Lipoprotein LppI, from the Mycobacteriaceae, is the target here, and the binder set against it is a small helical protein of 80 residues. The structures and the outcomes alike are computed rather than measured, so an experiment might well disagree with any effect on binding described below.

Target, LppI: MPIDEAIKWIEAGPPIDAAQYHIALRGSVTTDLGDDIAFTTPAGTTCMTDAKHGAPGLACLVEFTNPPPRPPDVYGQWKGGWVDFDGGSVQVGSAHGDPGRFANGQGRELPYDTSLSFGDYRCRTDASALFCVNYAKQSAVRLSADGADAYACARQVTPPPGIGVQYVC
Binder, starting design: MRRSARFRTPADRALYEQLAPLADALGIGPDEYEELYEKNGGDALALARFLRRIGERQSVFSYPESREAFLRDIDPLLNR

Backbone model:
């Protein structure tokens, strides 16, 4: 699928009010994320931004059927379903020893057939996958149980230490 | 935390115990921590140098200030 078709599909989802996506819930505790967002998909993917801490882009936790394995020269806990998408690259699998932004819990569910816009991003989900575009970089990602598919990010490169796989856009 | 019963010296044991929370901050669990100690020759100073390289190189911290704090905490243990 060309990136233009992915963008057209995302944009066909009626926009949902982003105001309800600025909180995260962990048990009975609600955290106000300010301008940052959090959302989940019906398939159980959870995504957050963390711009207030200067972290680039969107991070998601995905339950992959076959996540990238921990590289042999990486140590500590491995989060094979951690995806970072900053518009310029897609990184899959990370040696995050701490939960980072996800310590705040999870955001509200993004329903099917709607789209959510925040910063340079717009995301839409259906039963099979979550699609997110970064308009500034003209790149997109498709996240499903089968893996991460990067649009306009076709070049796979050697990832930084602690990362499983990286695609450059 | 599991530990080898064969620490070189009381000073080596003390350093091994001081490093444990720093290894935990890197996401290294107790079994892996003991394995890394043995892979570093059962030498807590060698282990400290190894953990510092991990914290410096590997993307284990969500936030830059956490990485900076880790390096600030471990560097005195290396006599730097």
């Amino acid at each position: 699928m060309p990136i233009d078709e992915a963008i057209k599909w995302i944009e066909a989802g009626p926009p949902i009010d982003a105001a309800q996506y600025h909180i995260a819930l962990r048990g009975s505790v609600t955290t106000d994320l300010g301008d940052d967002i959090a959302f989940t998909t019906p398939a159980g993917t959870t995504c957050m931004t963390d711009a207030k801490h200067g972290a680039p882009g969107l991070a998601c936790l995905v339950e992959f059927t076959n996540p990238p394995p921990r590289p042999p020269d990486v140590y500590g806990q491995w989060k094979g379903g951690w995806v970072d998408f900053d518009g310029g690259s897609v990184q899959v699998g990370s040696a995050h020893g701490d939960p980072g932004r996800f310590a705040n819990g999870q955001g509200r569910e993004l329903p099917y057939d709607t789209s959510l816009s925040f910063g340079d991003y717009r995301c839409r989900t259906d039963a099979s996958a979550l699609f997110c575009v970064n308009y500034a970089k003209q790149s997109a990602v498709r996240l499903s149980a089968d893996g991460a598919d990067a649009y306009a990010c076709a070049r796979q490169v050697t990832p930084p230490p602690g990362i499983g796989v990286q695609y450059v856009c | 935390m599991r530990r080898s019963a064969r620490f070189r010296t009381p000073a080596d044991r003390a350093l091994y115990e001081q490093l444990a929370p720093l290894a935990d901050a890197l996401g290294i669990g107790p079994d892996e921590y003991e394995e890394l100690y043995e892979k570093n020759g059962g030498d807590a100073l060698a282990l400290a140098r190894f953990l510092r390289r991990i914290g410096e190189r590997q993307s284990v911290f969500s936030y830059p200030e956490s990485r900076e704090a880790f390096l600030r905490d471990i560097d005195p243990l290396l006599n730097r």

The starting design sits against a surface built mostly from the target's loops, and one residue dominates it: the target's Y75, an exposed aromatic ring. Four nonpolar side chains of the binder rest against that ring: I28 from the loop after the first helix, L36 from the second helix, and F50 and I54 from the third. Polar contacts frame this greasy patch. The binder's E32 forms a salt bridge with the target's R70, lies against Y75 and hydrogen-bonds to the backbone of G76, while the backbones of the binder's G27 and the target's Q77 pair up.

The second half of the interface runs from the end of the third helix into the loop that follows. Binder Q58 lies against the target's V74 and G162 and hydrogen-bonds to the backbone of Y75. Next, the backbone of S59 pairs with that of P161, and the backbone of V60 with that of G97. S62 hydrogen-bonds to D98 through both its backbone and its side chain. Y63 closes the loop: it hydrogen-bonds to the target's D50 and to the backbone of R101, and it rests against H53 and G100.

The first variant carries a single edit, L to I at position 36, in the second helix. Honestly, it looks like a wash in the predictions, and the current lead stays as it is. L36 lies against the target's Y75, and I36 does the same. The two side chains are equally greasy and equal in size, which probably explains why the ring accepts either. Binder R57 also comes to rest on P161, with no visible benefit.

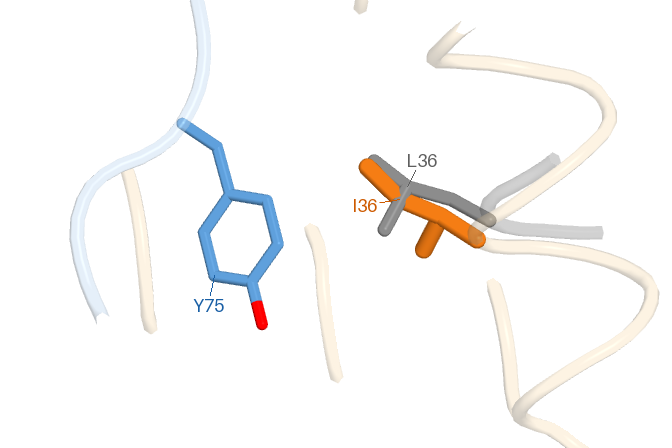
The L to I edit at position 36 beside the target's Y75, with the old side chain in gray, the new one in orange and the target in blue. These views use one predicted model apiece and draw its polar contacts as dashes; the text counts only contacts that most of the models share.

The next variant combines E to R at position 32, F to M at position 61 and Y to F at position 63. Here's my read on the trio: probably a loss in affinity, and a large one, so the current lead is kept. Before the edits, E32 holds the target's R70 by a salt bridge, F61 only grazes D98, and Y63 makes its hydrogen bonds to D50 and the backbone of R101. Afterward the model places none of the three new side chains reliably. The likeliest problem is charge, since R32 would set positive against positive at R70. Y63 also gives up its hydroxyl, however, and the edits cannot be judged separately.

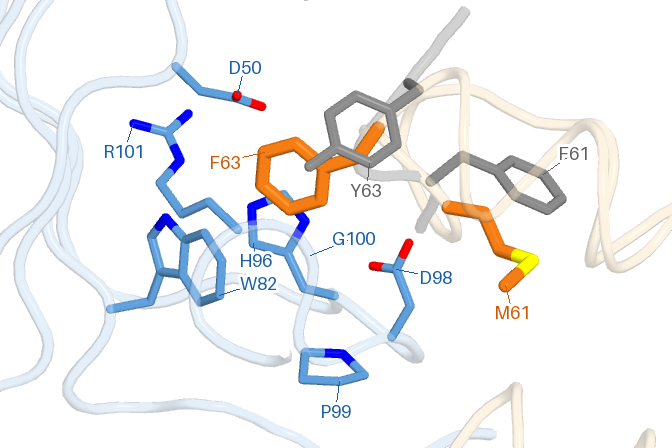
The Y to F edit at position 63 and the F to M edit at position 61, near the target's D50, W82, H96, D98, P99, G100 and R101.

S to N at position 59, applied to this binder, yields a tighter binder of the target by prediction, and it becomes the current lead. The position lies in the loop just after the third helix. S59 pairs its backbone with that of the target's P161; N59 no longer shows that hydrogen bond and merely skims A95 and P161. On contacts alone this should be no gain, so they leave the improvement unexplained.

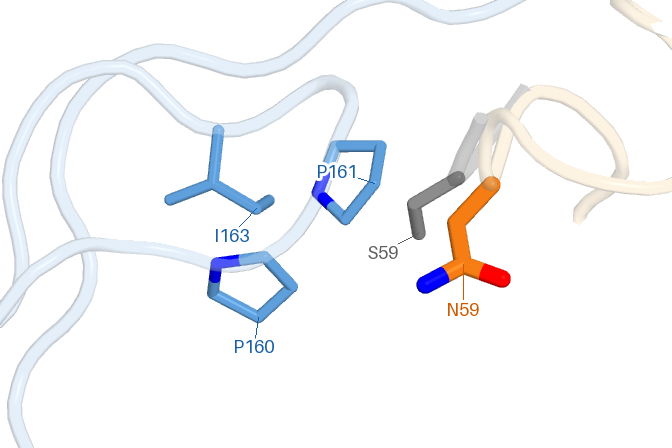
The S to N edit at position 59, near the target's P160, P161 and I163.

Another variant pairs F to T at position 50 with Y to W at position 63. Judged against the current lead, it is predicted to confer much diminished binding, and it is set aside. F50 lies flat on nothing but the target's Y75, and T50 has no lasting contact there at all. W63 keeps the hydrogen bond to D50 and still rests on H53 and G100, but the bond to the backbone of R101 is gone. Binder Q58 also loses its touch on G162. A small, partly polar T offers little to an aromatic ring, which may account for much of the drop, though W63 could share the blame.

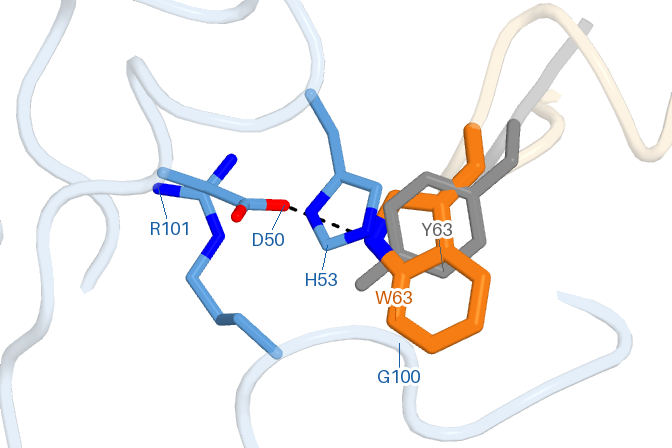
The Y to W edit at position 63, near the target's D50, H53, G100 and R101.

Three edits come together next: N to G at position 59, V to A at position 60 and P to A at position 76. For this variant, the predicted binding affinity declines sharply, and the current lead holds its place. G59 only skims the target, much as N59 does, and A60 keeps the backbone hydrogen bond to G97. Position 76, in the last helix, touches nothing before or after. The visible damage is next door, where Q58 loses V74, G162 and its hydrogen bond to the backbone of Y75. New contacts from F61, S62 and Y63 do not make up for it. Glycine's flexibility may loosen the loop, but the three edits are not separated.

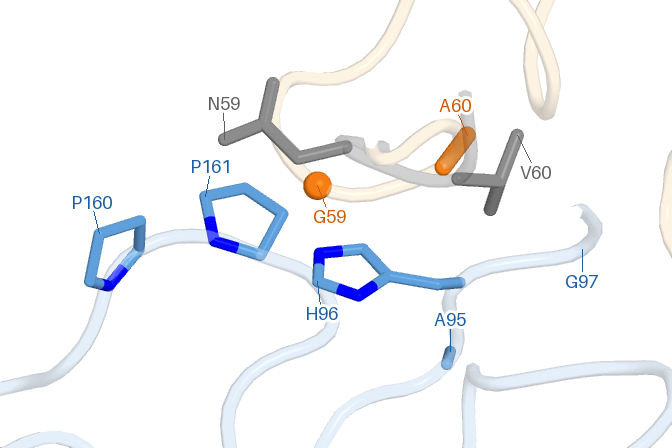
The V to A edit at position 60 and the N to G edit at position 59, near the target's A95, H96, G97, P160 and P161.

Re: A to Y at position 25, F to L at position 50 and N to I at position 59 on this binder, the combination is predicted to bind the target far more loosely, and it is not carried forward. A25, at the end of the first helix, lightly brushes G97; F50 covers Y75; N59 skims A95 and P161. None of the replacements is placed with any certainty. With the pose itself in doubt, the contacts cannot say which edit does the harm.

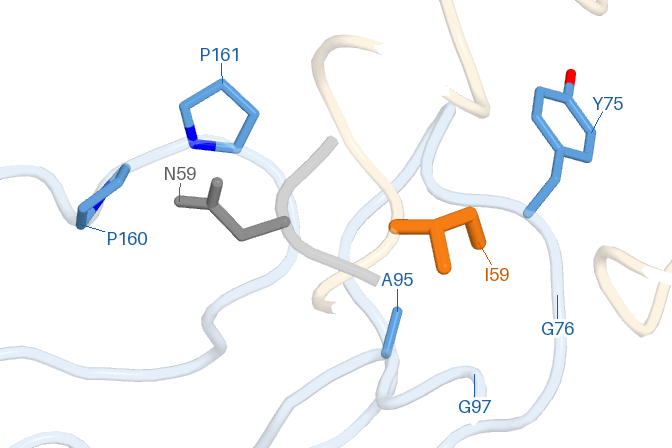
The N to I edit at position 59, near the target's Y75, G76, A95, G97, P160 and P161.

The next variant changes one residue, N to W at position 59. Honestly, it looks like a step backward in the predictions, and a long one, so N59 stays in the current lead. W59 makes far more contact than N59, lying against the target's V74, A95, P161 and G162. Yet Q58 loses V74, G162 and its hydrogen bond to the backbone of Y75. The bulky W probably takes the space that Q58 was using, and the exchange is a poor one.

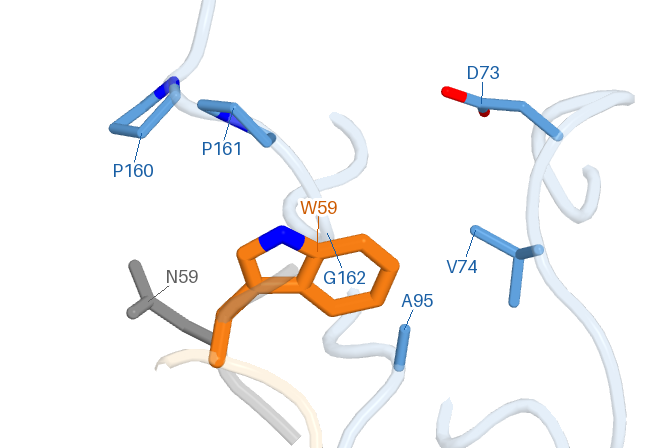
The N to W edit at position 59, near the target's D73, V74, A95, P160, P161 and G162.

Position 58 itself is edited next, Q to L. Here's my read on it: probably a loss in affinity, again a large one, and the current lead is unchanged. Q58 rests on V74 and G162 and hydrogen-bonds to the backbone of Y75, whereas L58 has no dependable contact with the target. New hydrogen bonds from R57 to the backbone of the target's D73, and from S62 to H96, do not rescue it. L is about as large as Q but cannot hydrogen-bond, which is the simplest reading of the loss.

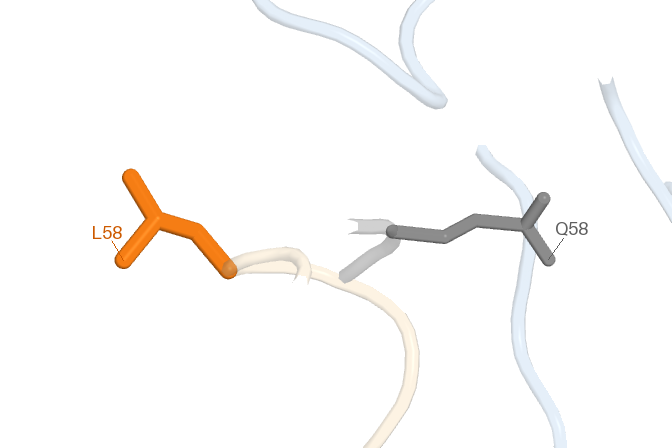
The Q to L edit at position 58, with the old binder laid onto the new pose and no target residue close enough to be drawn.

F to S at position 7 together with V to P at position 60, applied to this binder, yields a tighter binder of the target by prediction, and the pair joins the current lead. Position 7, in the loop ahead of the first helix, has no lasting contact in either form. P60 keeps the backbone hydrogen bond to the target's G97 and adds a contact with H96. That nonpolar contact may be the source of the gain, but F7S was never tried without it.

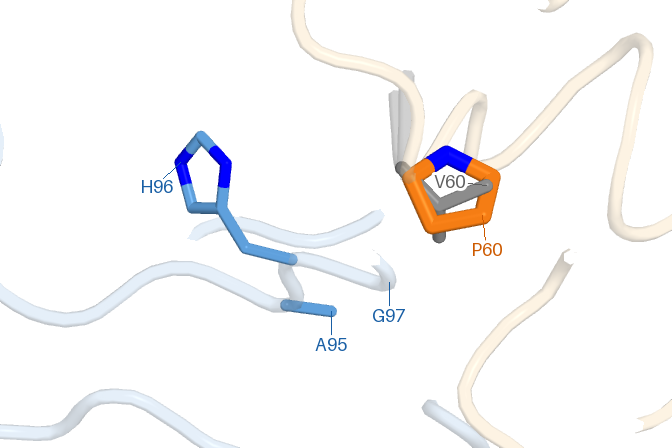
The V to P edit at position 60, near the target's A95, H96 and G97.

The next variant carries I to T at position 54, in the third helix. Judged against the current lead, it is predicted to confer no change in binding, so I54 remains. T54 still rests on the target's Y75, presumably through its methyl group. Elsewhere, I28 reaches G76, and R57 gains P161 and a hydrogen bond to the backbone of the target's D73. These extras may offset a weaker hold on the ring.

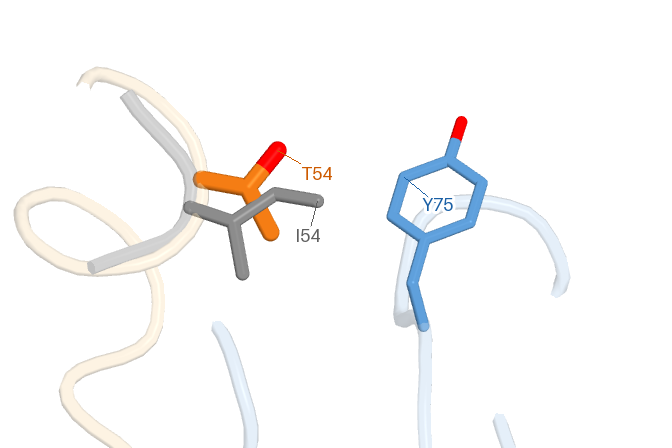
The I to T edit at position 54, beside the target's Y75.

A to D at position 25 now comes with L to I at position 36. For this variant, the predicted binding affinity holds steady, and the current lead is kept. D25 brushes G97 just as A25 does, and I36 lies on Y75 just as L36 does. Nothing of substance changes at the interface, in keeping with the result.

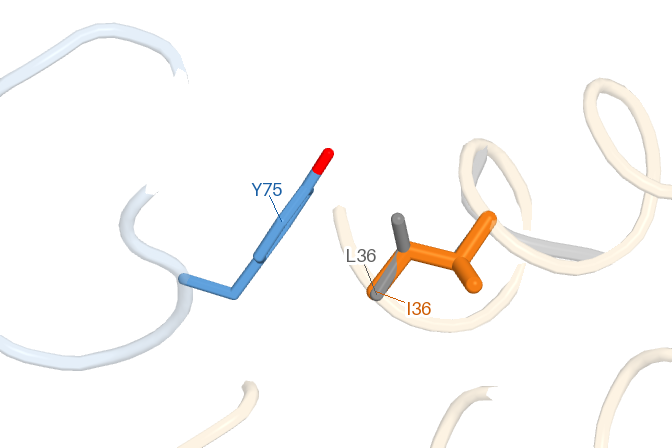
The L to I edit at position 36, beside the target's Y75.

Re: F to L at position 50 and R to L at position 57 on this binder, the pair is predicted to bind the target far more loosely, and neither edit is kept. L50 still touches Y75, L57 skims P161 as R57 does, and Y63 even gains a contact with D50. The list of contacts therefore does not explain the size of the fall. L does lack the flat aromatic face of F, and R57 gives up its charge, but which matters more is unknown.

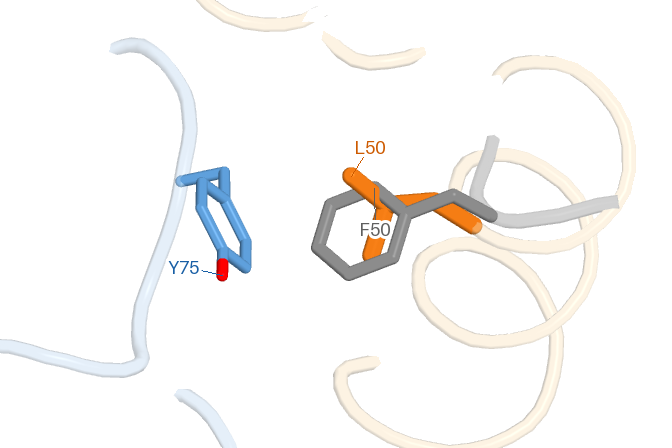
The F to L edit at position 50, beside the target's Y75.

The next variant changes D to Q at position 73, a binder residue in the last helix that is not to be confused with the target's own D73. Honestly, it looks like a wash in the predictions, and the current lead stands. Neither D73 nor Q73 has a lasting contact with the target, so losing the charge there seems to cost nothing.

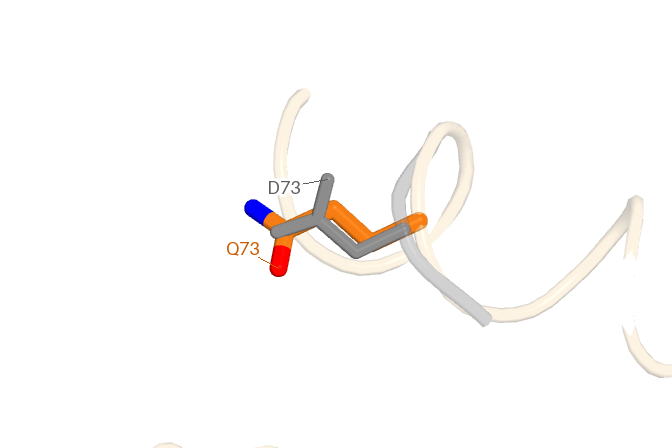
The D to Q edit at binder position 73, with no target residue close enough to be drawn.

Position 58 comes up again, this time Q to K. Here's my read on it: probably a loss in affinity, and a heavy one, so Q58 stays. In the current lead, Q58 rests on the target's V74 and A95 and hydrogen-bonds to the backbone of Y75. K58 has no reliable placement in the model. K can hydrogen-bond, but it is longer than Q and carries a charge, and this spot seems to suit neither.

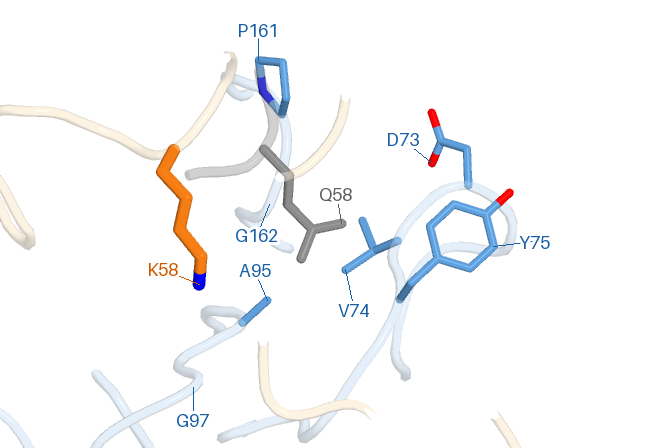
The Q to K edit at position 58, with the variant laid onto the earlier design's pose, near the target's D73, V74, Y75, A95, G97, P161 and G162.

F to R at position 50 with I to S at position 54, applied to this binder, yields a much looser binder of the target by prediction, and the current lead is retained. R50 hydrogen-bonds to the backbone of the target's D73 but no longer covers Y75, and S54 has no firm contact. Q58 shifts too, trading V74 and the backbone of Y75 for P161, while K39 picks up a hydrogen bond to Y75. Two greasy side chains leave the aromatic ring at once, and the new polar contacts probably cannot replace them.

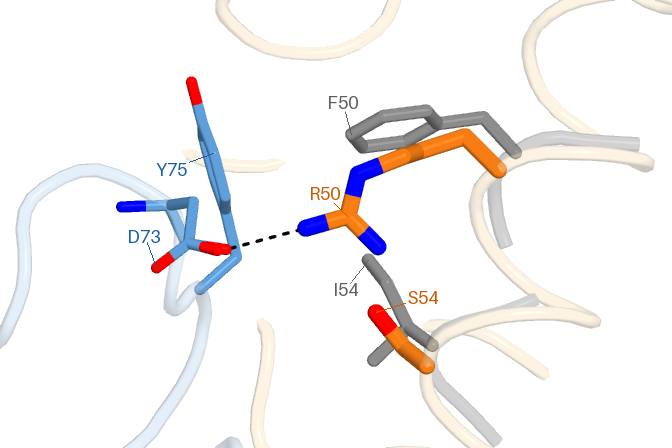
The F to R edit at position 50 and the I to S edit at position 54, near the target's D73 and Y75.

Another variant combines L to N at position 26, E to Q at position 32 and Q to N at position 58. Judged against the current lead, it is predicted to confer greatly diminished binding, and it goes no further. L26 only grazes G97, but E32 carries the salt bridge to R70 and Q58 the hydrogen bond to the backbone of Y75. None of the three replacements is placed reliably. Q32 has no charge to offer R70, and N58 is shorter than Q58; either could contribute, and the variant cannot tell them apart.

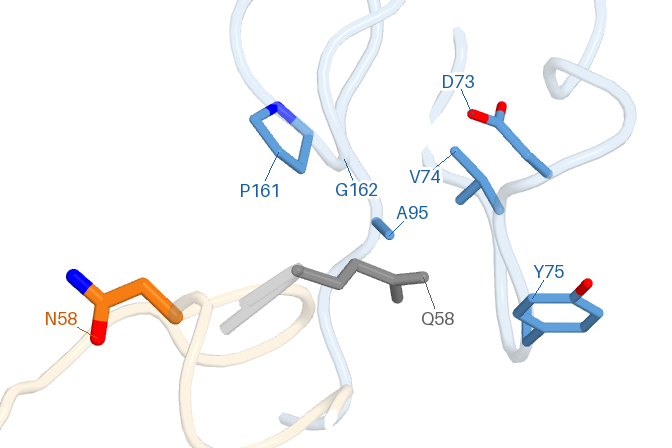
The Q to N edit at position 58, with the variant laid onto the earlier design's pose, near the target's D73, V74, Y75, A95, P161 and G162.

A to D at position 25, G to A at position 55 and S to Y at position 66 are tried together. For this variant, the predicted binding affinity improves, and all three edits enter the current lead. D25 brushes G97 as before, and position 55 touches nothing in either form. Y66, in the last helix, now lies against the target's D98, where S66 had no steady contact. Elsewhere, K39 hydrogen-bonds to Y75, and R57 forms a salt bridge with the target's D73 and a hydrogen bond to its backbone. The larger side chain of Y66 plausibly helps, but the gain belongs to the set.

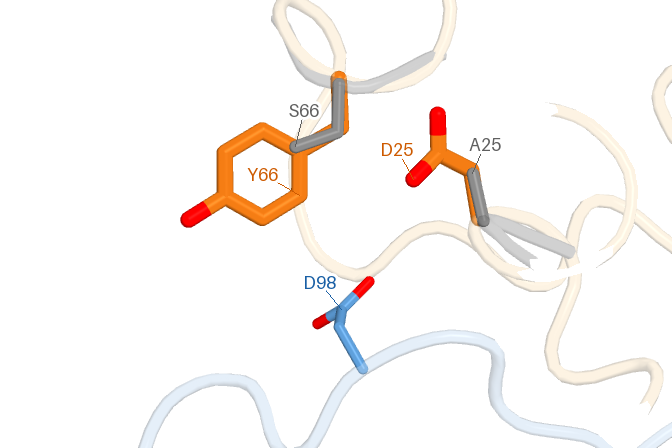
The A to D edit at position 25 and the S to Y edit at position 66, near the target's D98.

Re: P to A at position 60, S to D at position 62 and Y to S at position 66 on this binder, the trio is predicted to bind the target far more loosely, and the current lead is untouched. A60 keeps the backbone bond to G97 but loses H96. D62 gains a salt bridge with R101 and new contacts with W82 and H96, and S66 can still hydrogen-bond to D98. Against that, R57 loses its salt bridge with the target's D73. D62 also brings a negative charge close to the target's D98, which may hurt, though the contacts alone do not settle the matter.

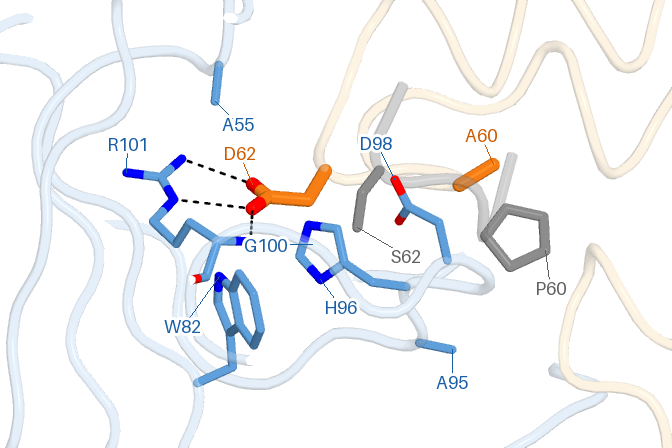
The S to D edit at position 62 and the P to A edit at position 60, near the target's A55, W82, A95, H96, D98, G100 and R101.

The best design overall is therefore the one that carries S59N, F7S, V60P, A25D, G55A and S66Y, and it is predicted to bind far better than the starting design.

Best design: MRRSARSRTPADRALYEQLAPLADDLGIGPDEYEELYEKNGGDALALARFLRRIAERQNPFSYPEYREAFLRDIDPLLNR

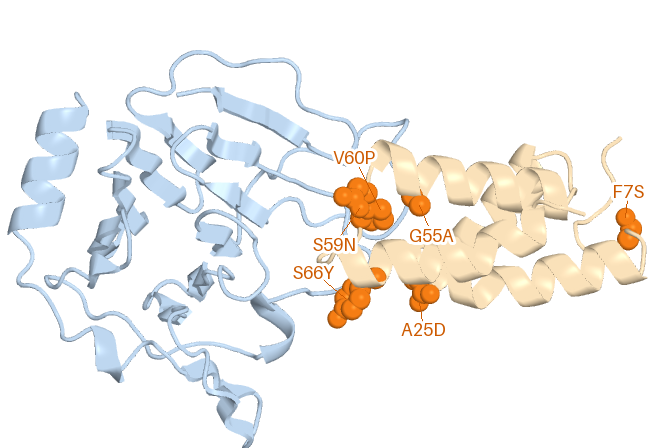
The whole final complex, with the target in pale blue, the binder in pale orange and the side chains that differ from the starting design as orange spheres.

What this target wants, as far as the predictions go, begins with its Y75. They favor a cover of nonpolar side chains over that ring, from binder positions 28, 36, 50 and 54. Position 36 takes L or I equally well, and position 54 tolerates T. Position 50 looks stricter: every variant that replaces F there falls far behind, though always with other edits alongside, so keeping F is the cautious choice.

Position 58 gives the clearest lesson. Q is favored, and L and K each fail there alone, which points to a side chain that is polar, uncharged and long enough to reach the backbone of Y75. Its neighbor at 59 should stay modest in size: N is predicted to beat S, while W crowds the site. Contact gained by a bulky newcomer is worth little if it unseats Q58.

Around this core, the predictions favor a negative charge at position 32 to meet the target's R70, and Y at position 63 to reach D50 and the backbone of R101, although neither position was tested alone. P at position 60, against H96, and Y at position 66, against D98, both arrive in improved designs, but in company. S at position 62 already serves D98 well, and adding a negative charge there looks risky. Position 73 of the binder, away from the interface, appears free to vary.